The target was the nucleotidyl transferase AbiEii/AbiGii toxin family protein from Corynebacterium meridianum.

Target sequence: MNSTSPTELVRRRTQLMANLRNEARRQSVTAENVQHQFAFDMFLSRLFSHGDCPWVLKGGTSLLLRIGSGRRSRDIDLARRTQTDPGRALKELRVLVDDPGPTDPDFHFELKEPVRDNRDPGDSTRGSFKVVLNLGTLPIVSFSVDISTQQHTDAPIENVELNPVLDYEGLPAGTVIRMVPVENVAADKLCACYESHRNEPSTRYHDLIDLVRIVTSQRMNAALLRELIDSEAGARGLTPSPAR

Starting minibinder: MNYLDIKIYRDEDGKIVLDVSASSDDSDDVESVEEPLPNVKTPREALDALKEVLSFLEDPDDYIIKYTIEE

Every structure and every change in binding described here was computed, not measured.

The first step changed the binder's V to L at position 20, N to G at 39 and D to N at 62. Predicted binding stayed about level. L20 traded the target's Y205 for L208, while G39 and N62 lost their contacts with the target's S217 and H197. Those contacts may have mattered little, or gains offset losses. The starting design remained the running best.

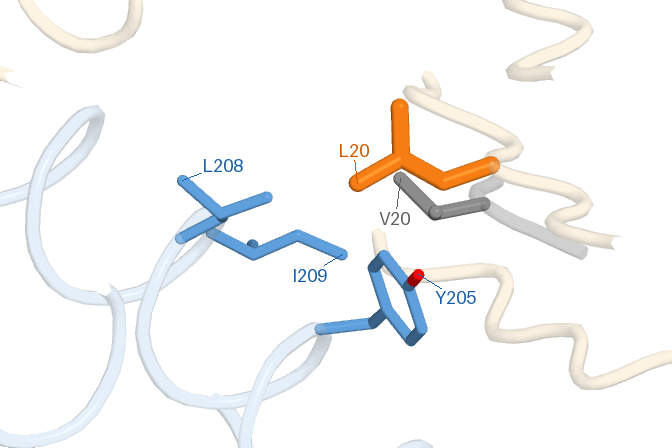
V to L at position 20 near Y205, L208 and I209, with the old side chain gray, the new orange and target residues blue. Throughout, dashed lines are the polar contacts of just the one model drawn; a bond that most other predictions lack is treated as absent in the text.

Next came K to I at position 15, E to D at 31 and L to Y at 50. I'd call this set a heavy loser for predicted binding. The variant could not be placed reliably on the target. Binder L50 had rested against the target's L208 and V212, where a bulky tyrosine may not have fitted.

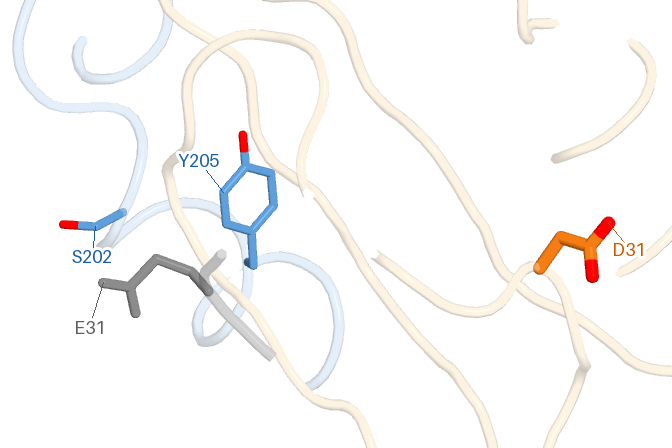
E to D at position 31, overlaid on the earlier pose, with target S202 and Y205.

Compared with the running best, the binder carrying A to Y at position 49, F to N at 56 and L to F at 57 showed a large loss of predicted affinity. Its placement was uncertain. Asparagine removed a ring that had lain against the target's L190, and tyrosine added bulk near V212, V215 and T216, but no single edit could be blamed.

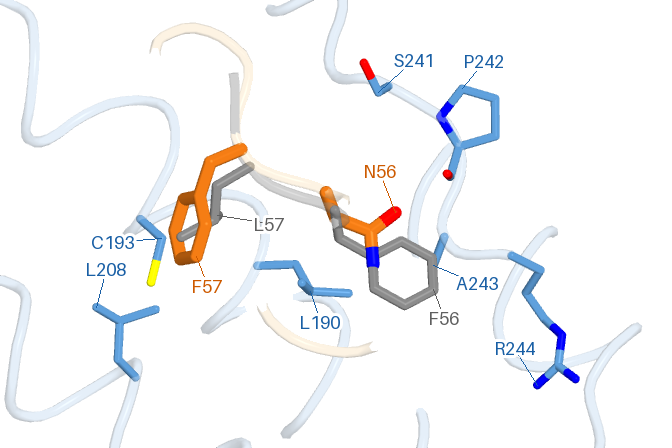
L to F at position 57 and F to N at 56, with target residues including L190, C193 and L208.

With V to L at position 20, E to D at 35 and P to I at 36, the binder outperformed the running best in prediction. The shorter D35 formed a salt bridge with the target's R213 and a hydrogen bond to the backbone of R71, apparently outweighing repulsion from nearby D210. I36 only grazed R213, and L20 repeated its earlier swap. All three edits were carried forward.

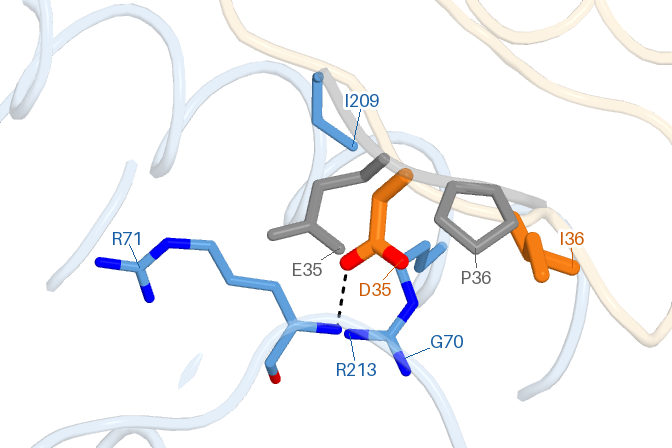
E to D at position 35 and P to I at 36, with target G70, R71, I209 and R213.

A to T at position 22, V to I at 40 and E to R at 58 on the binder: predicted binding down against the running best. T22 and I40 kept their target partners, Y205 and T216, and R58 reached Y194. Binder L18 lost the target's I209, but otherwise the contacts explained little.

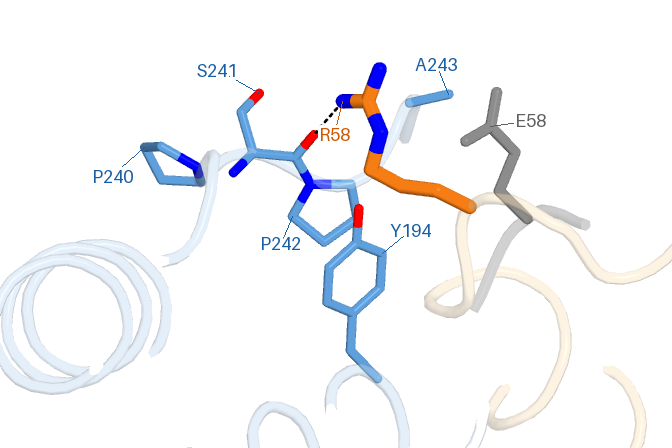
E to R at position 58, with target Y194 and P240 to A243.

With D to S at position 35, N to S at 39 and F to Y at 56, predicted binding fell sharply. S35 met only the target's I209, giving up the salt bridge and backbone hydrogen bond, which was the likeliest cost. S39 retained the target's S217, while Y56 kept L190 but lost R244.

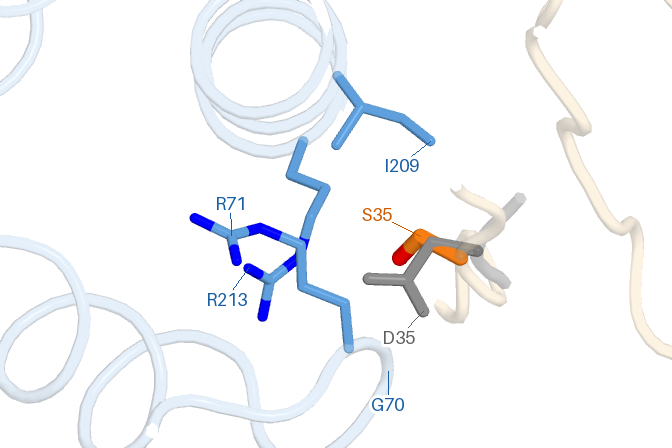
D to S at position 35, with target G70, R71, I209 and R213.

I'd call the next step, L to D at position 18, L to I at 50 and L to V at 54, a major loser in the predictions. No dependable binding mode emerged. These leucines had together covered the target's L208, I209 and V212, a greasy patch on which burying an aspartate would probably be costly.

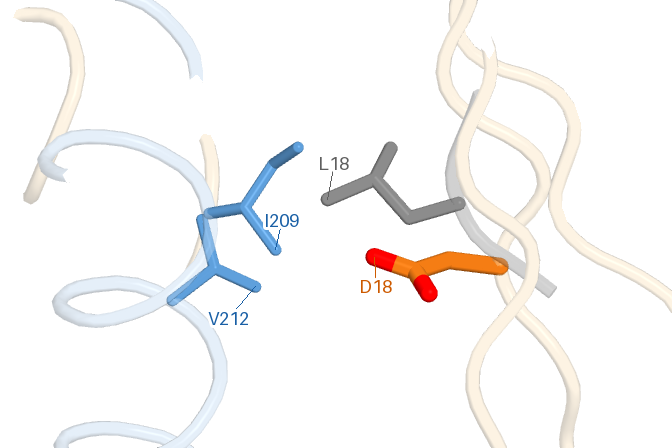
L to D at position 18, with target I209 and V212.

Against the running best, the binder carrying L to F at position 37, A to V at 49 and L to I at 57 showed much lower computed affinity. The binder shifted: F37 met the target's T216 instead of V212 and R213, and I57 lost L190 and only brushed C193 and L208. Even among hydrophobic residues, shape seemed to matter.

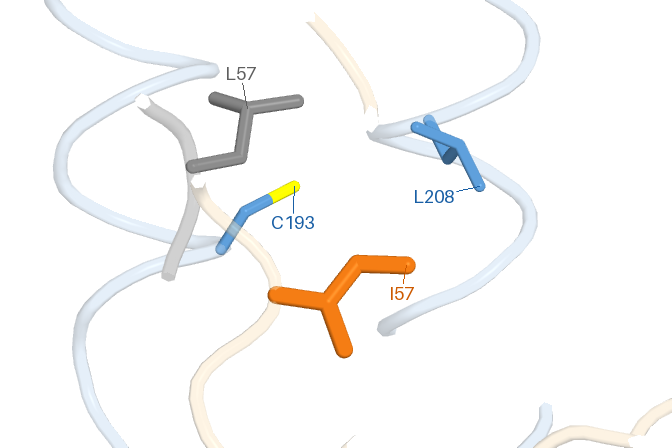
L to I at position 57, the old binder overlaid on the new pose, with target C193 and L208.

With V to E at position 33, V to N at 40 and L to Y at 54, the binder was predicted to underperform the running best by a wide margin. Its position could not be trusted. The edits put polar groups where nonpolar side chains had met the target's Y205, I209, T216 and L208, possibly spoiling the fit.

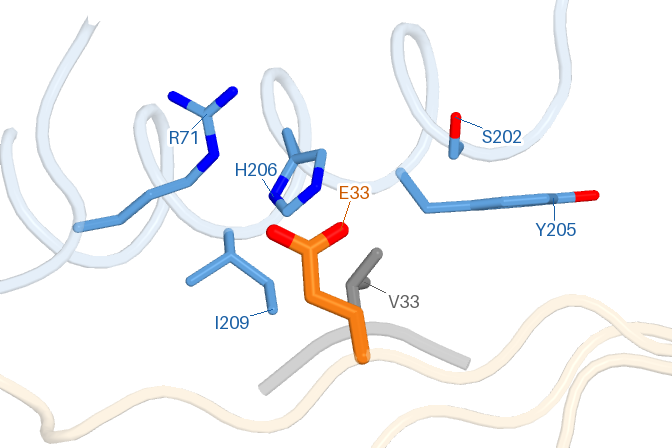
V to E at position 33, overlaid on the earlier pose, with target residues including Y205, H206 and I209.

V to A at position 33, N to H at 39 and L to F at 57 on the binder: predicted binding far up on the running best. The ring of F57 added the target's Y194 and L208 to L190 and C193. H39 reached the target's I67 as well as S217, and the small A33 kept Y205 and H206, perhaps allowing a closer approach. All three were kept. F57 had also appeared in the third step, so that loss probably reflected its companion edits or the earlier background.

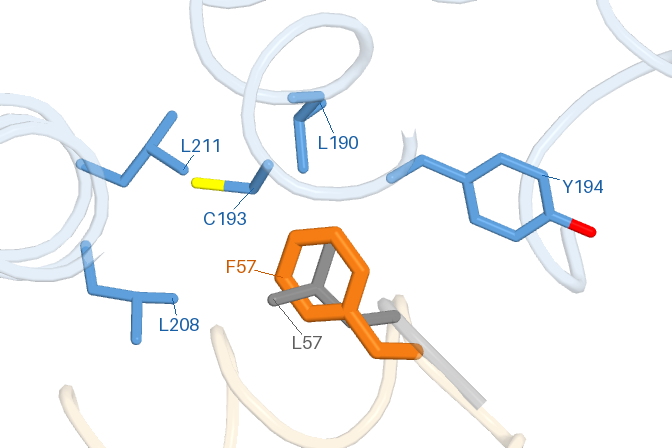
L to F at position 57, with target L190, C193, Y194, L208 and L211.

After E to K at position 12, F to L at 56 and D to R at 59, computed binding stayed roughly put. K12 gained a hydrogen bond to the target's S28, L56 kept R244 but lost L190, and R59 found no lasting partner. A ring at 56 thus seemed dispensable here. The running best was unchanged.

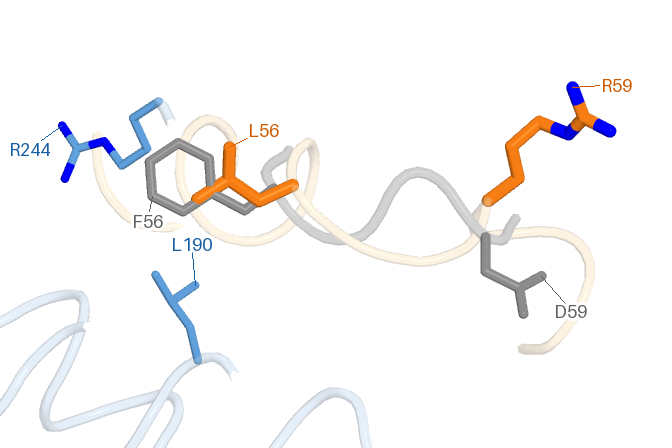
F to L at position 56 and D to R at 59, with target L190 and R244.

I'd call D to N at position 11, I to V at 16 and S to T at 32 a loser for predicted binding. Neutral N11 lost a salt bridge with the target's R71, and binder D35 lost its hydrogen bond to that residue's backbone. Contacts at 16 and 32 were unchanged, so a looser hold on the target's loop was a plausible cause.

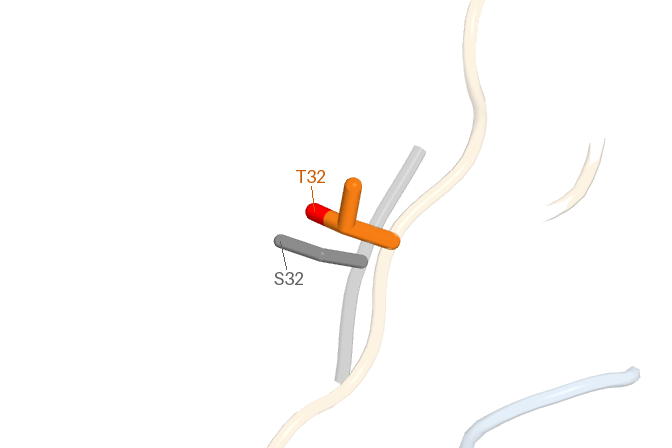
S to T at position 32, with no target residue close enough to be drawn.

Relative to the running best, the binder carrying D to E at position 29, D to R at 59 and Y to W at 63 lost predicted affinity. Neither 29 nor 59 made steady contact with the target. W63 leaned on the target's P201 but lacked the tyrosine's hydrogen bond to Y205, which may have contributed, as may thinner contacts at binder positions 31, 35 and 36.

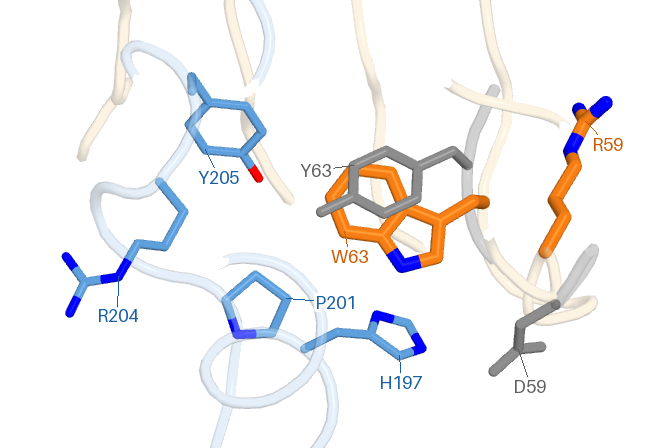
Y to W at position 63 and D to R at 59, with target H197, P201, R204 and Y205.

With E to K at position 34, D to E at 35 and I to Y at 36, the binder fell far behind the running best in prediction. K34 gave up a salt bridge with the target's R71, E35 lost those with R74 and R213, and Y36 lost the backbone hydrogen bond to R213. Glutamate at 35 again lay against the target's I209, suggesting that length mattered as well as charge.

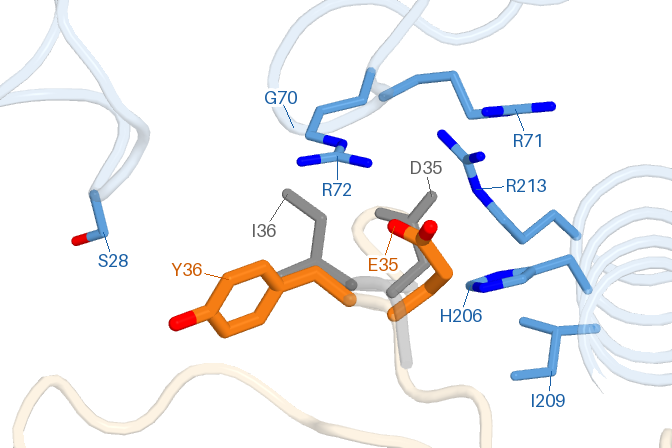
D to E at position 35 and I to Y at 36, with target residues including G70, R71, I209 and R213.

D to E at position 11, D to Q at 13 and I to T at 36 on the binder: predicted binding about flat. E11 exchanged the salt bridge with the target's R71 for a hydrogen bond to S28, so that bridge appeared replaceable. Q13 remained peripheral. T36, branched like isoleucine, preserved the backbone hydrogen bond to the target's R213. The edits were not retained.

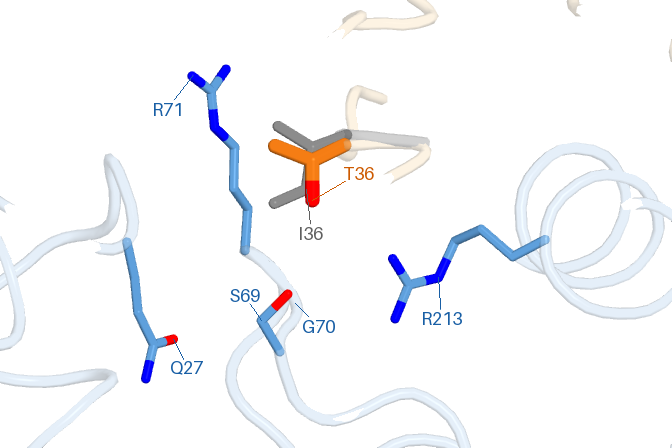
I to T at position 36, with target Q27, S69, G70, R71 and R213.

With L to V at position 18, A to S at 33 and L to F at 37, modelled binding dropped steeply. The binder had no convincing placement. Both leucines had touched the target's V212, and this second poor result with F37 hinted that a ring fitted badly there, though it was never tried alone.

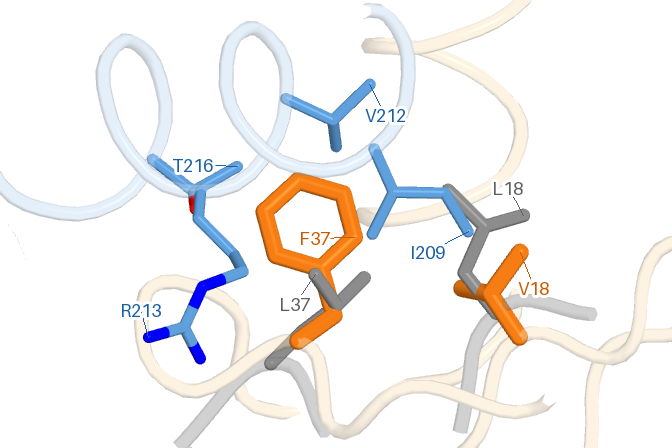
L to F at position 37 and L to V at 18, overlaid on the earlier pose, with target I209, V212, R213 and T216.

I'd call A to E at position 33, I to L at 36 and L to E at 50 a big loser for expected binding. E33 gained a hydrogen bond to the target's H206, but it and E50 pressed charges against nonpolar I209 and V212, probably at a cost in lost hydration. L36 lost the backbone hydrogen bond to the target's R213.

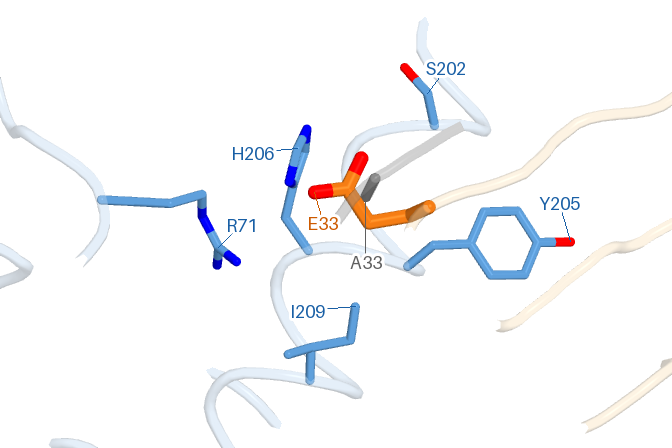
A to E at position 33, with target residues including Y205, H206 and I209.

Compared with the running best, the binder carrying E to P at position 31, A to V at 33 and L to A at 54 showed a severe loss of predicted affinity. Where it sat was unclear. Valine at 33 had been tolerated earlier, so suspicion fell more on proline disrupting a binder strand or alanine leaving a cavity beside its helix.

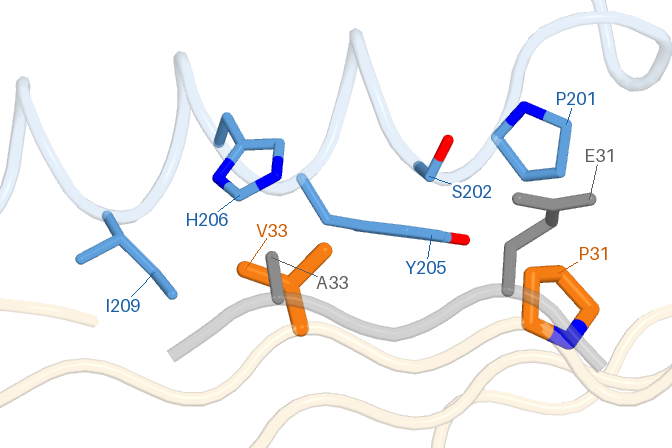
A to V at position 33 and E to P at 31, with target P201, S202, Y205, H206 and I209.

The best design overall came from the tenth step. It carried L20, A33, D35, I36, H39 and F57, had a confidently modelled interface, and was predicted to bind far better than the start.

Final sequence: MNYLDIKIYRDEDGKIVLDLSASSDDSDDVESAEDILPHVKTPREALDALKEVLSFFEDPDDYIIKYTIEE

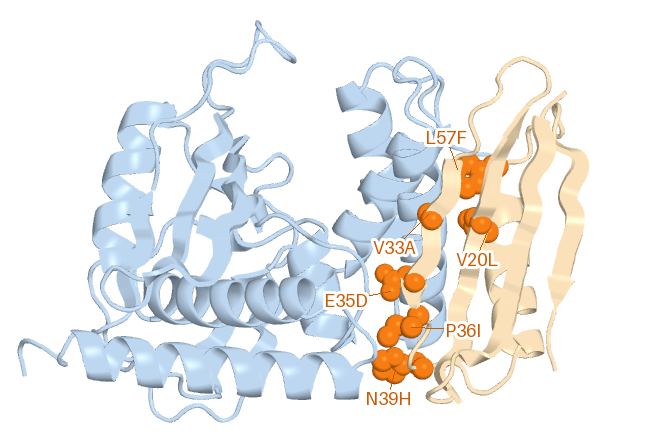
The final complex, with the target pale blue, the binder pale orange and the changed side chains as orange spheres.

Although edits always came in groups, the predictions favored a consistent picture. The target's helical face of Y205, L208, I209 and V212 wanted nonpolar cover from binder leucines at 18, 20, 37 and 50, with V53 alongside, L54 retained and a small residue at 33. Phenylalanine at binder position 57 suited the target's L190, C193 and Y194, histidine at 39 spanned I67 and S217, and tyrosine at 63 hydrogen-bonded to Y205. The target's R71, R74 and R213 favored acidic partners, namely glutamate at binder position 34 and especially the short aspartate at 35, followed by isoleucine or threonine at 36. The predictions argued against charges on the nonpolar face, rings at binder positions 37, 50 or 54, and lengthening or neutralizing D35.